Side-chain replacements in a minibinder against an AMP-binding enzyme domain

The target was a bacterial AMP-binding enzyme C-terminal domain-containing protein.

Target sequence: MWYVKRKAEKELIKSGGENVYPGEVETVFLTHPQIEECCVIGVPDKTWGEAVKAVCVLTNGSKLSSEEVRDYVGEQIAGFKKPREVIFVQELPYENNQIDRDKVKAKWGG

Starting binder: YKSEIIDILRLFNKVDRDERGPVIRRFLARRRRRRRRSRRSSRDDERFLRKALRLLRLYDEHPDFFRRLARRLA

Modelled complex:
Amino acid sequence: MWYVKRKAEKELIKSGGENVYPGEVETVFLTHPQIEECCVIGVPDKTWGEAVKAVCVLTNGSKLSSEEVRDYVGEQIAGFKKPREVIFVQELPYENNQIDRDKVKAKWGG
Amino acid sequence: YKSEIIDILRLFNKVDRDERGPVIRRFLARRRRRRRRSRRSSRDDERFLRKALRLLRLYDEHPDFFRRLARRLA
């Protein structure tokens, strides 16, 4: 993987001078049985340059709160990688059978 | 209790890349054998497959992180 490594670097979020790879954070979310899909994005932040935001789709009937998800993820990764915000949406946009991160940013990045 | 997804993460660390698809297929076959549910179980299997395939791609992108995560969740 040269190509795969370059893709991950292009999607890098820089929060407070720290490097956050969306795929690493997404992997942690996806270990939760009630999280169907997840897309992690950087959003503009006055204090940190970028803040980490997660946009998730829950399984049907889930009563999982954003606070519970943040706690679960925060137990598995360094604090600076932990999303400041987690939101739940009905579906994520796809392009070429992959989640379209640019469209997620356009819809929920602000 | 135990998440099949976490079990898959651990097995991805134990096998070579071209063996990881077979790991996913083995879990899918096991789920189908345990089908006490009707057609709804098949829909759940499709969601499981999609999530497992997403994790396979993420492993390719972030192998060191994935390995560390799987060990922590063990």

All structures and binding outcomes described here were predicted by computation, and none was measured.

The first mutant was Y1->S/R57->E. Neither Y1, at the binder's N-terminus, nor R57, in helix 3, had a steady contact with the target. The mutant was predicted to bind better and became the incumbent, the design to beat. E57 formed a salt bridge with target K7 and a hydrogen bond to target Q98, while S1 stayed free. Placing an acid opposite a lysine probably helped, although the two replacements were not separated here.

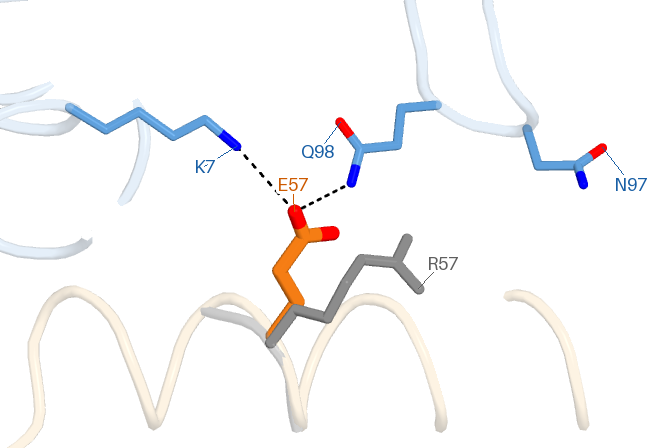
R57->E near target K7, N97 and Q98, with the old side chain gray, the new one orange and target residues blue. Dashes in these pictures mark polar contacts in a single prediction; the text counts only contacts that most of the models share.

In K51->Q/L55->M/L69->H, the original lysine lay against target L30 and hydrogen-bonded to the target backbone at L30, H32 and I35. Binder L55 touched target T27 and L30, and binder L69 touched target T27 and V28. Computed binding fell sharply. No reliable binding mode emerged, perhaps because glutamine fell short of the backbone oxygens or histidine suited the nonpolar patch poorly.

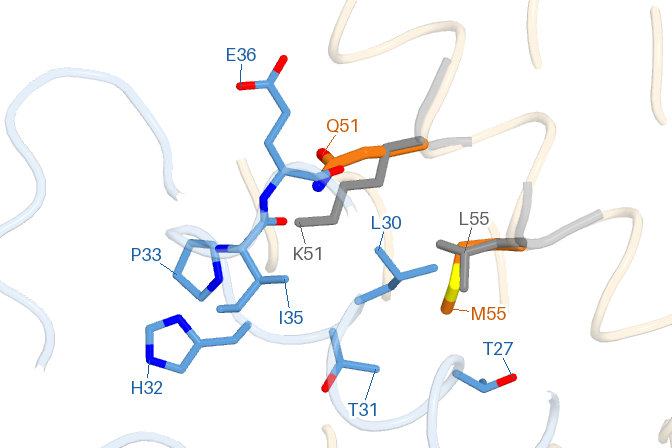
K51->Q and L55->M overlaid on the earlier pose, near target T27, L30, H32 and I35.

R17->K/F65->M/L69->E combined a noncontacting position in helix 2 with two in helix 4, where F65 rested on target E24, V28 and I77, and L69 on target T27 and V28. Predicted binding was far weaker, and the binder could not be placed with confidence. A charge against valine is costly to bury, and losing the aromatic ring may have added to the damage.

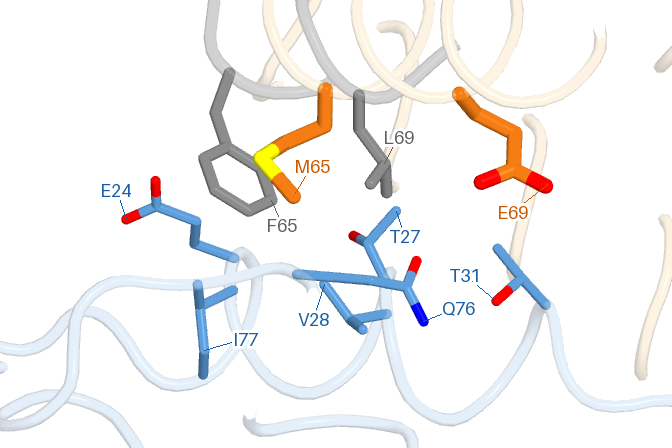
F65->M and L69->E beside target E24, T27, V28 and I77.

R17->N/R54->S/L58->N changed the same free arginine and two helix 3 residues. R54 paired with target E26 and touched target L30, though it sat near the like charge of target R101; L58 covered target G23, E26 and T27. The modelled interaction became much weaker, with no dependable pose. The polar substitutes presumably supplied neither the salt bridge nor the leucine's packing.

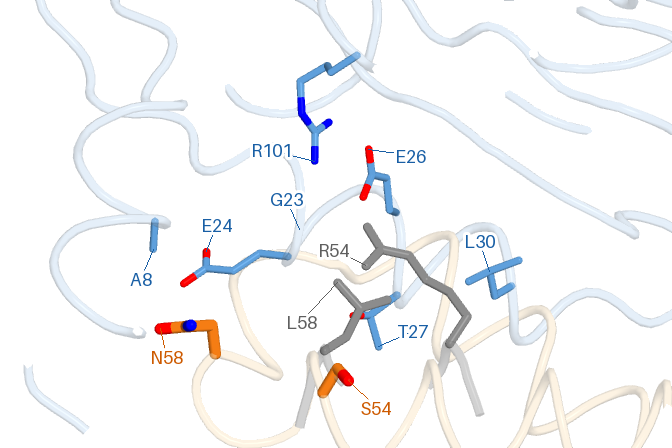
R54->S and L58->N overlaid on the earlier pose, near target G23, E26, T27, L30 and R101.

R50->P/F65->I replaced an arginine paired with target E37 and the ring lying on target E24, V28 and I77. This mutant was predicted to bind far worse. Its contacts were too uncertain to read, but proline could have disrupted helix 3, and branched isoleucine is a poor copy of a flat ring.

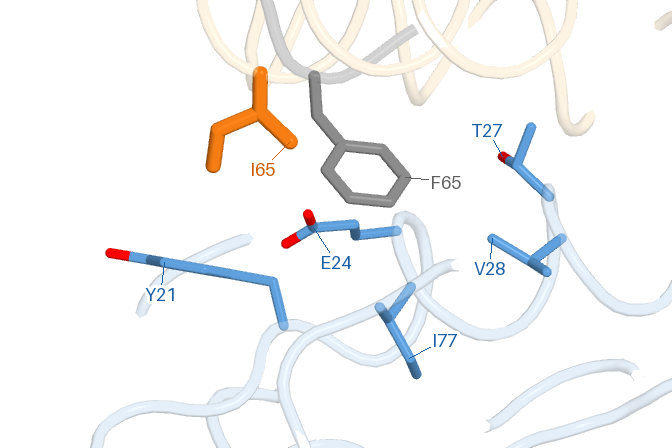
F65->I among target Y21, E24, T27, V28 and I77.

In K51->S/F65->N/F66->Q, the residues exchanged were the lysine that bonded to the target backbone and two helix 4 phenylalanines, which together covered target E24, T27, V28 and I77. Computed binding dropped steeply and no convincing complex formed. Loss of nonpolar surface was a likely cause, with the shortened side chain at 51 a possible contributor.

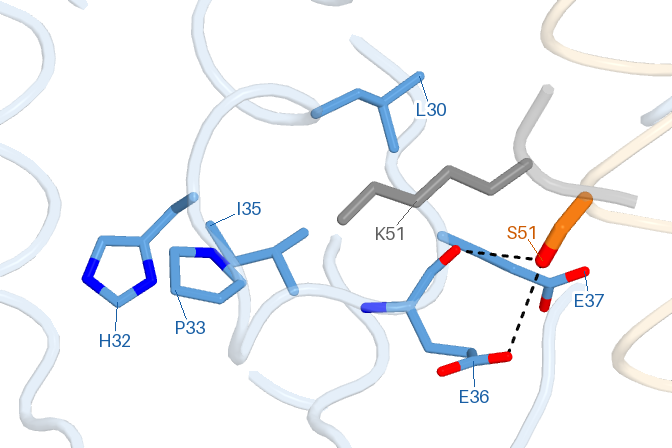
K51->S near target L30, H32, I35 and E36.

K2->R/E57->R/D60->R introduced three arginines. Binder K2 had no steady partner, E57 engaged target K7 and Q98, and D60 only grazed target V4. Predicted binding was weaker. R2 reached target P33, R57 leaned on target Q98, and R60 stayed free. The salt bridge to target K7 was gone, suggesting that positive charge was unwelcome near that lysine.

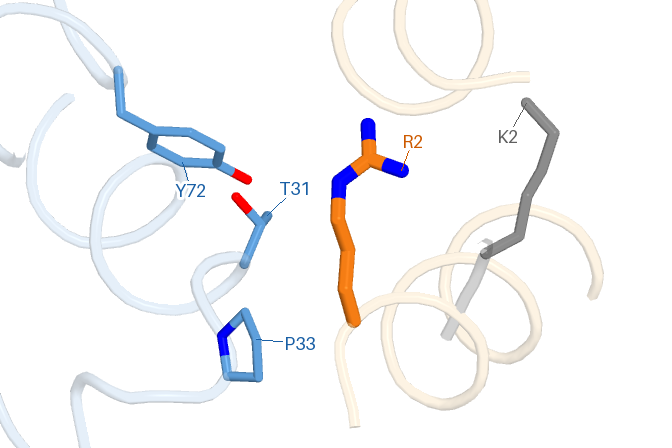
K2->R near target T31, P33 and Y72, with the old binder overlaid on the new pose.

D45->S altered a helix 3 residue with no lasting target contact. Computed binding went up, and this mutant became the incumbent. S45 made no contact either, but the binder shifted: its S3 and I6 met target T31 and its I5 met target L30, while K51 gave up its bonds to the target backbone at L30, H32 and I35. The effect was presumably indirect, since no contact at position 45 explained it.

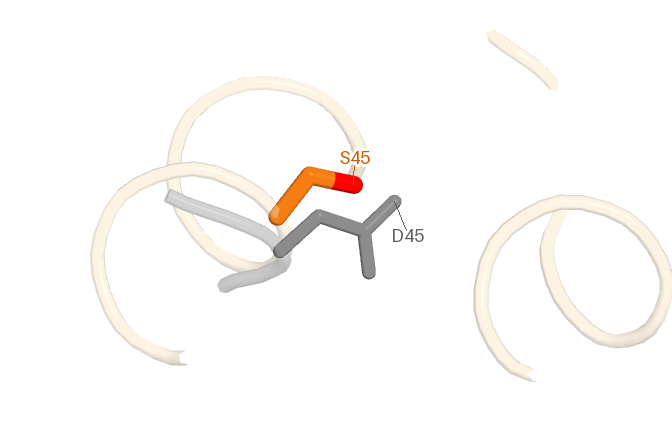
D45->S, with the old binder overlaid on the new pose and no target residue close enough to draw.

K2->Q/I8->G/S41->T changed two residues in helix 1 and one in helix 3, none in steady contact with the target. The modelled interaction weakened. The new residues were also free, but the pose moved and binder S3, I5 and I6 lost their contacts, even as K51 recovered backbone bonds to target L30 and I35. Glycine may have loosened helix 1, though it could not be singled out.

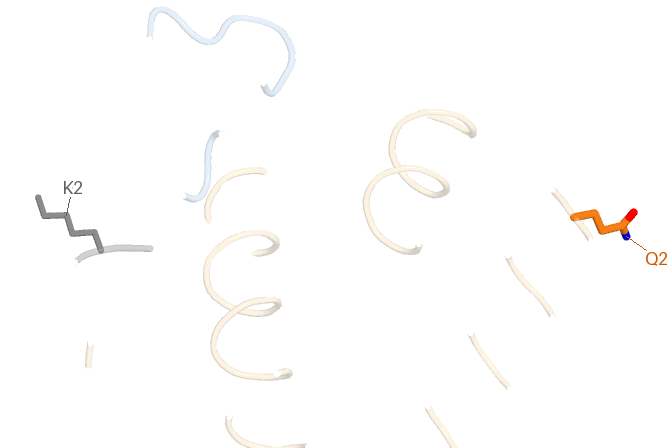
K2->Q, with the old binder overlaid on the new pose and no target residue within drawing range.

K2->Q was then made alone, at the same noncontacting lysine. It was predicted to bind worse than the incumbent. Q2 touched target P33 and hydrogen-bonded to target Y72, yet the binder again moved and lost the contacts of S3, I5 and I6. Glycine was therefore not needed for that loss, and the new local contacts apparently did not compensate.

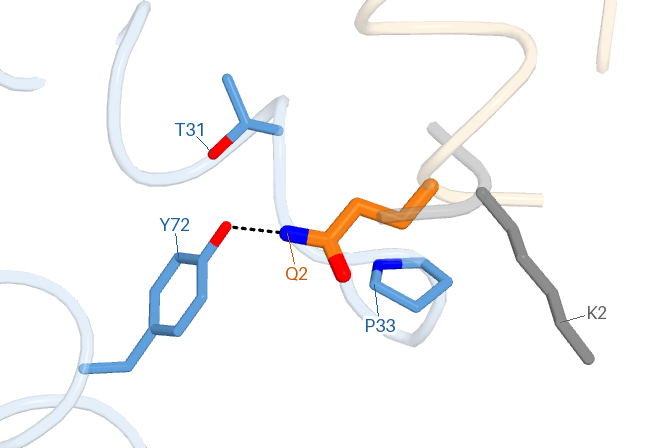
K2->Q beside target T31, P33 and Y72.

E57->R reversed the charge of the residue paired with target K7. Computed binding went down. R57 found no steady partner, and binder K51 lost a salt bridge with target E36, although R54 gained one with target E26. This single replacement supported the inference that an acid suited the position facing target K7.

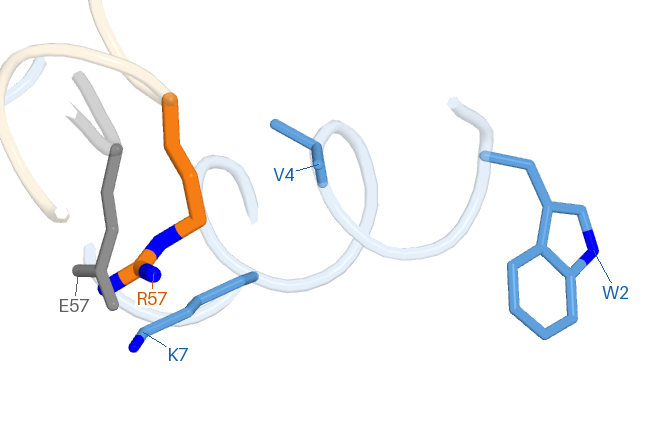
E57->R near target W2, V4 and K7.

In R17->K/L55->A/D60->N, only L55 had been touching the target, and in the incumbent it merely brushed target T27. Predicted binding was much weaker, with no trustworthy pose. So light a contact did not explain the loss; the leucine may also have supported the binder's own fold.

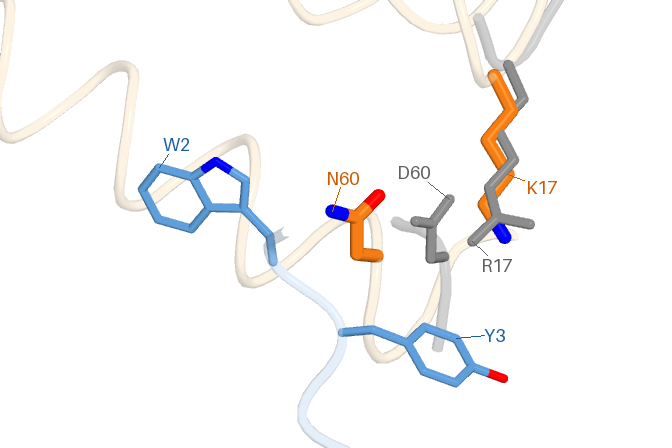
R17->K and D60->N with target W2 and Y3.

E61->Q removed the charge from a helix 3 residue lying against target K7. The modelled interaction got weaker. Q61 touched target V4 instead, and a shift in pose took away the contacts of binder S3, I5 and I6. Because glutamine is about the size of glutamate, lost attraction to the lysine was a plausible reason.

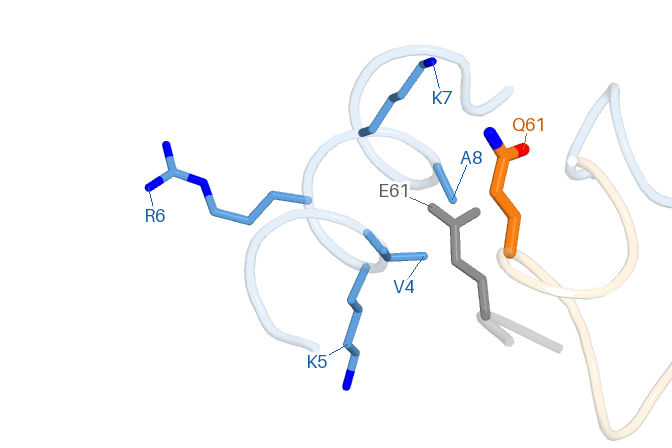
E61->Q alongside target V4, K5, R6, K7 and A8.

L55->F/F65->N enlarged the leucine that skimmed target T27 and put a small amide in place of the ring on target E24, V28 and I77. Computed binding fell a long way, leaving the pose unresolved. An extra ring in helix 3 apparently could not stand in for the one in helix 4, and may itself have caused crowding.

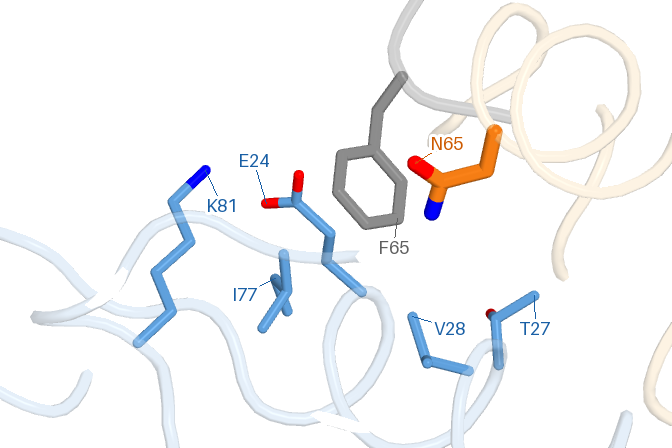
F65->N near target E24, V28, I77 and K81.

E61->I/F65->L put aliphatic side chains at the glutamate touching target K7 and the phenylalanine touching target E24, V28 and I77. The mutant was predicted to bind far worse and had no credible placement. Nonpolar character alone may not have sufficed at 65, but the missing charge at 61 could also have mattered.

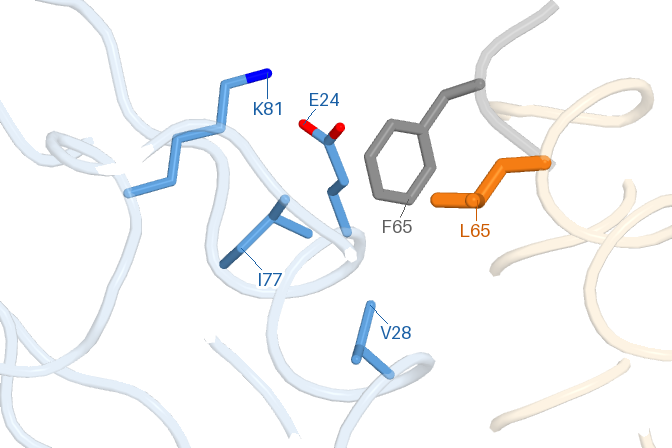
F65->L facing target E24, V28, I77 and K81.

K51->Y replaced a lysine that, in the incumbent, lay on target L30 and held target E36 by a salt bridge and a backbone hydrogen bond. Predicted binding weakened. Y51 kept the contact with target L30 and hydrogen-bonded to target T27, but both this position and binder R47 let go of target E36. The neutral ring probably could not repay the lost charge pairing.

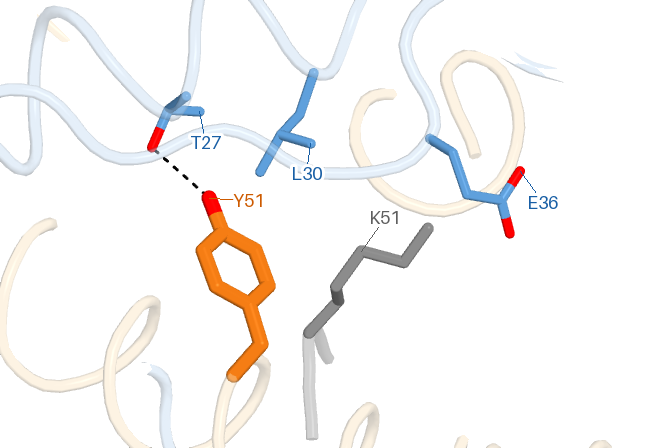
K51->Y beside target T27, L30 and E36.

H62->A trimmed the loop residue between helices 3 and 4, which nestled against target Y21 and E24 and hydrogen-bonded to the latter. The modelled interaction became far weaker, and no pose could be assigned confidently. Here one replacement was responsible, most likely because a methyl group offered neither the ring's packing nor its hydrogen bond.

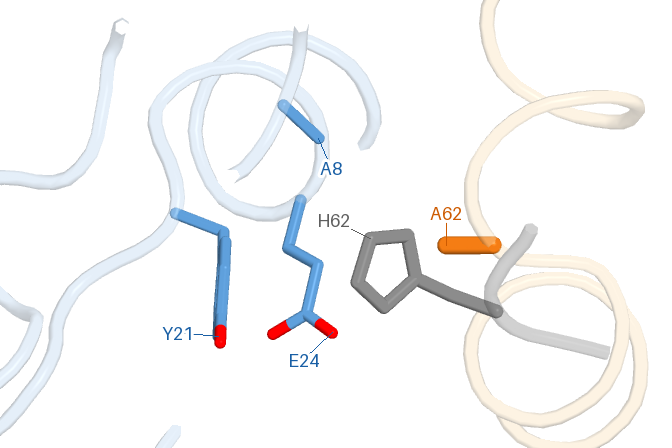
H62->A near target A8, Y21 and E24.

R20->L/V23->A/L53->R changed two residues in helix 2 and one in helix 3, all without steady target contacts. Computed binding rose greatly, making this the incumbent. None of the new side chains held the target, but the pose shifted. Binder I5 reached target P33 and K51 regained backbone bonds to target L30 and H32, while binder S3 and I6 left target T31. Similar shifts had accompanied losses earlier, so the contacts did not explain the gain. Altered packing within the binder was one possibility, and no single replacement could be credited.

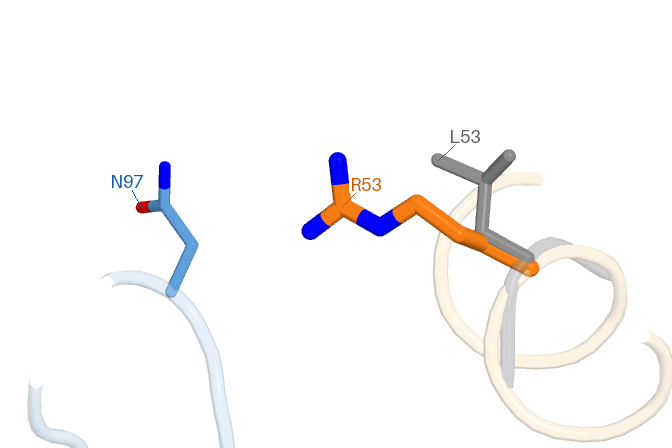
L53->R near target N97, with the old binder overlaid on the new pose.

This mutant was the best overall. It carried Y1->S/R20->L/V23->A/D45->S/L53->R/R57->E, had a confidently modelled interface, and was predicted to bind far better than the starting design.

Final binder: SKSEIIDILRLFNKVDRDELGPAIRRFLARRRRRRRRSRRSSRDSERFLRKARRLLELYDEHPDFFRRLARRLA

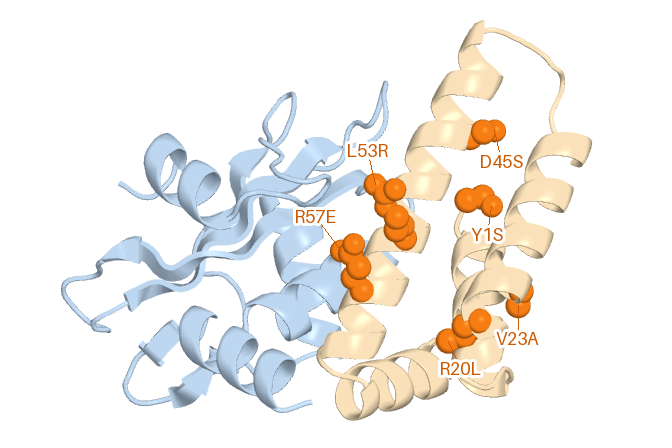
The final complex, with the target pale blue, the binder pale orange and side chains that differ from the start as orange spheres.

The predictions favored a binder that covered the target helix from G23 to T31 with nonpolar side chains: leucines at binder positions 55, 58, 69 and 73, phenylalanines at 65 and 66, and isoleucine at 5. Every mutant lacking F65 was predicted to bind far worse, although each carried other replacements too. The clearest single requirement was histidine at 62, set against target Y21 and E24.

Around that core, the predictions favored lysine at 51, able to reach the target backbone or target E36, and retained arginines at 50 and 54 opposite target E37 and E26. Glutamates at 57 and 61 did better near target K7 than the alternatives tried, though neither kept a steady contact in the final pose. The changes to avoid were polar or smaller residues in the nonpolar core, proline in helix 3, truncation of H62, arginine at 57 and glutamine at 2. Positions off the interface also deserved attention, since the largest predicted gain came from replacements there.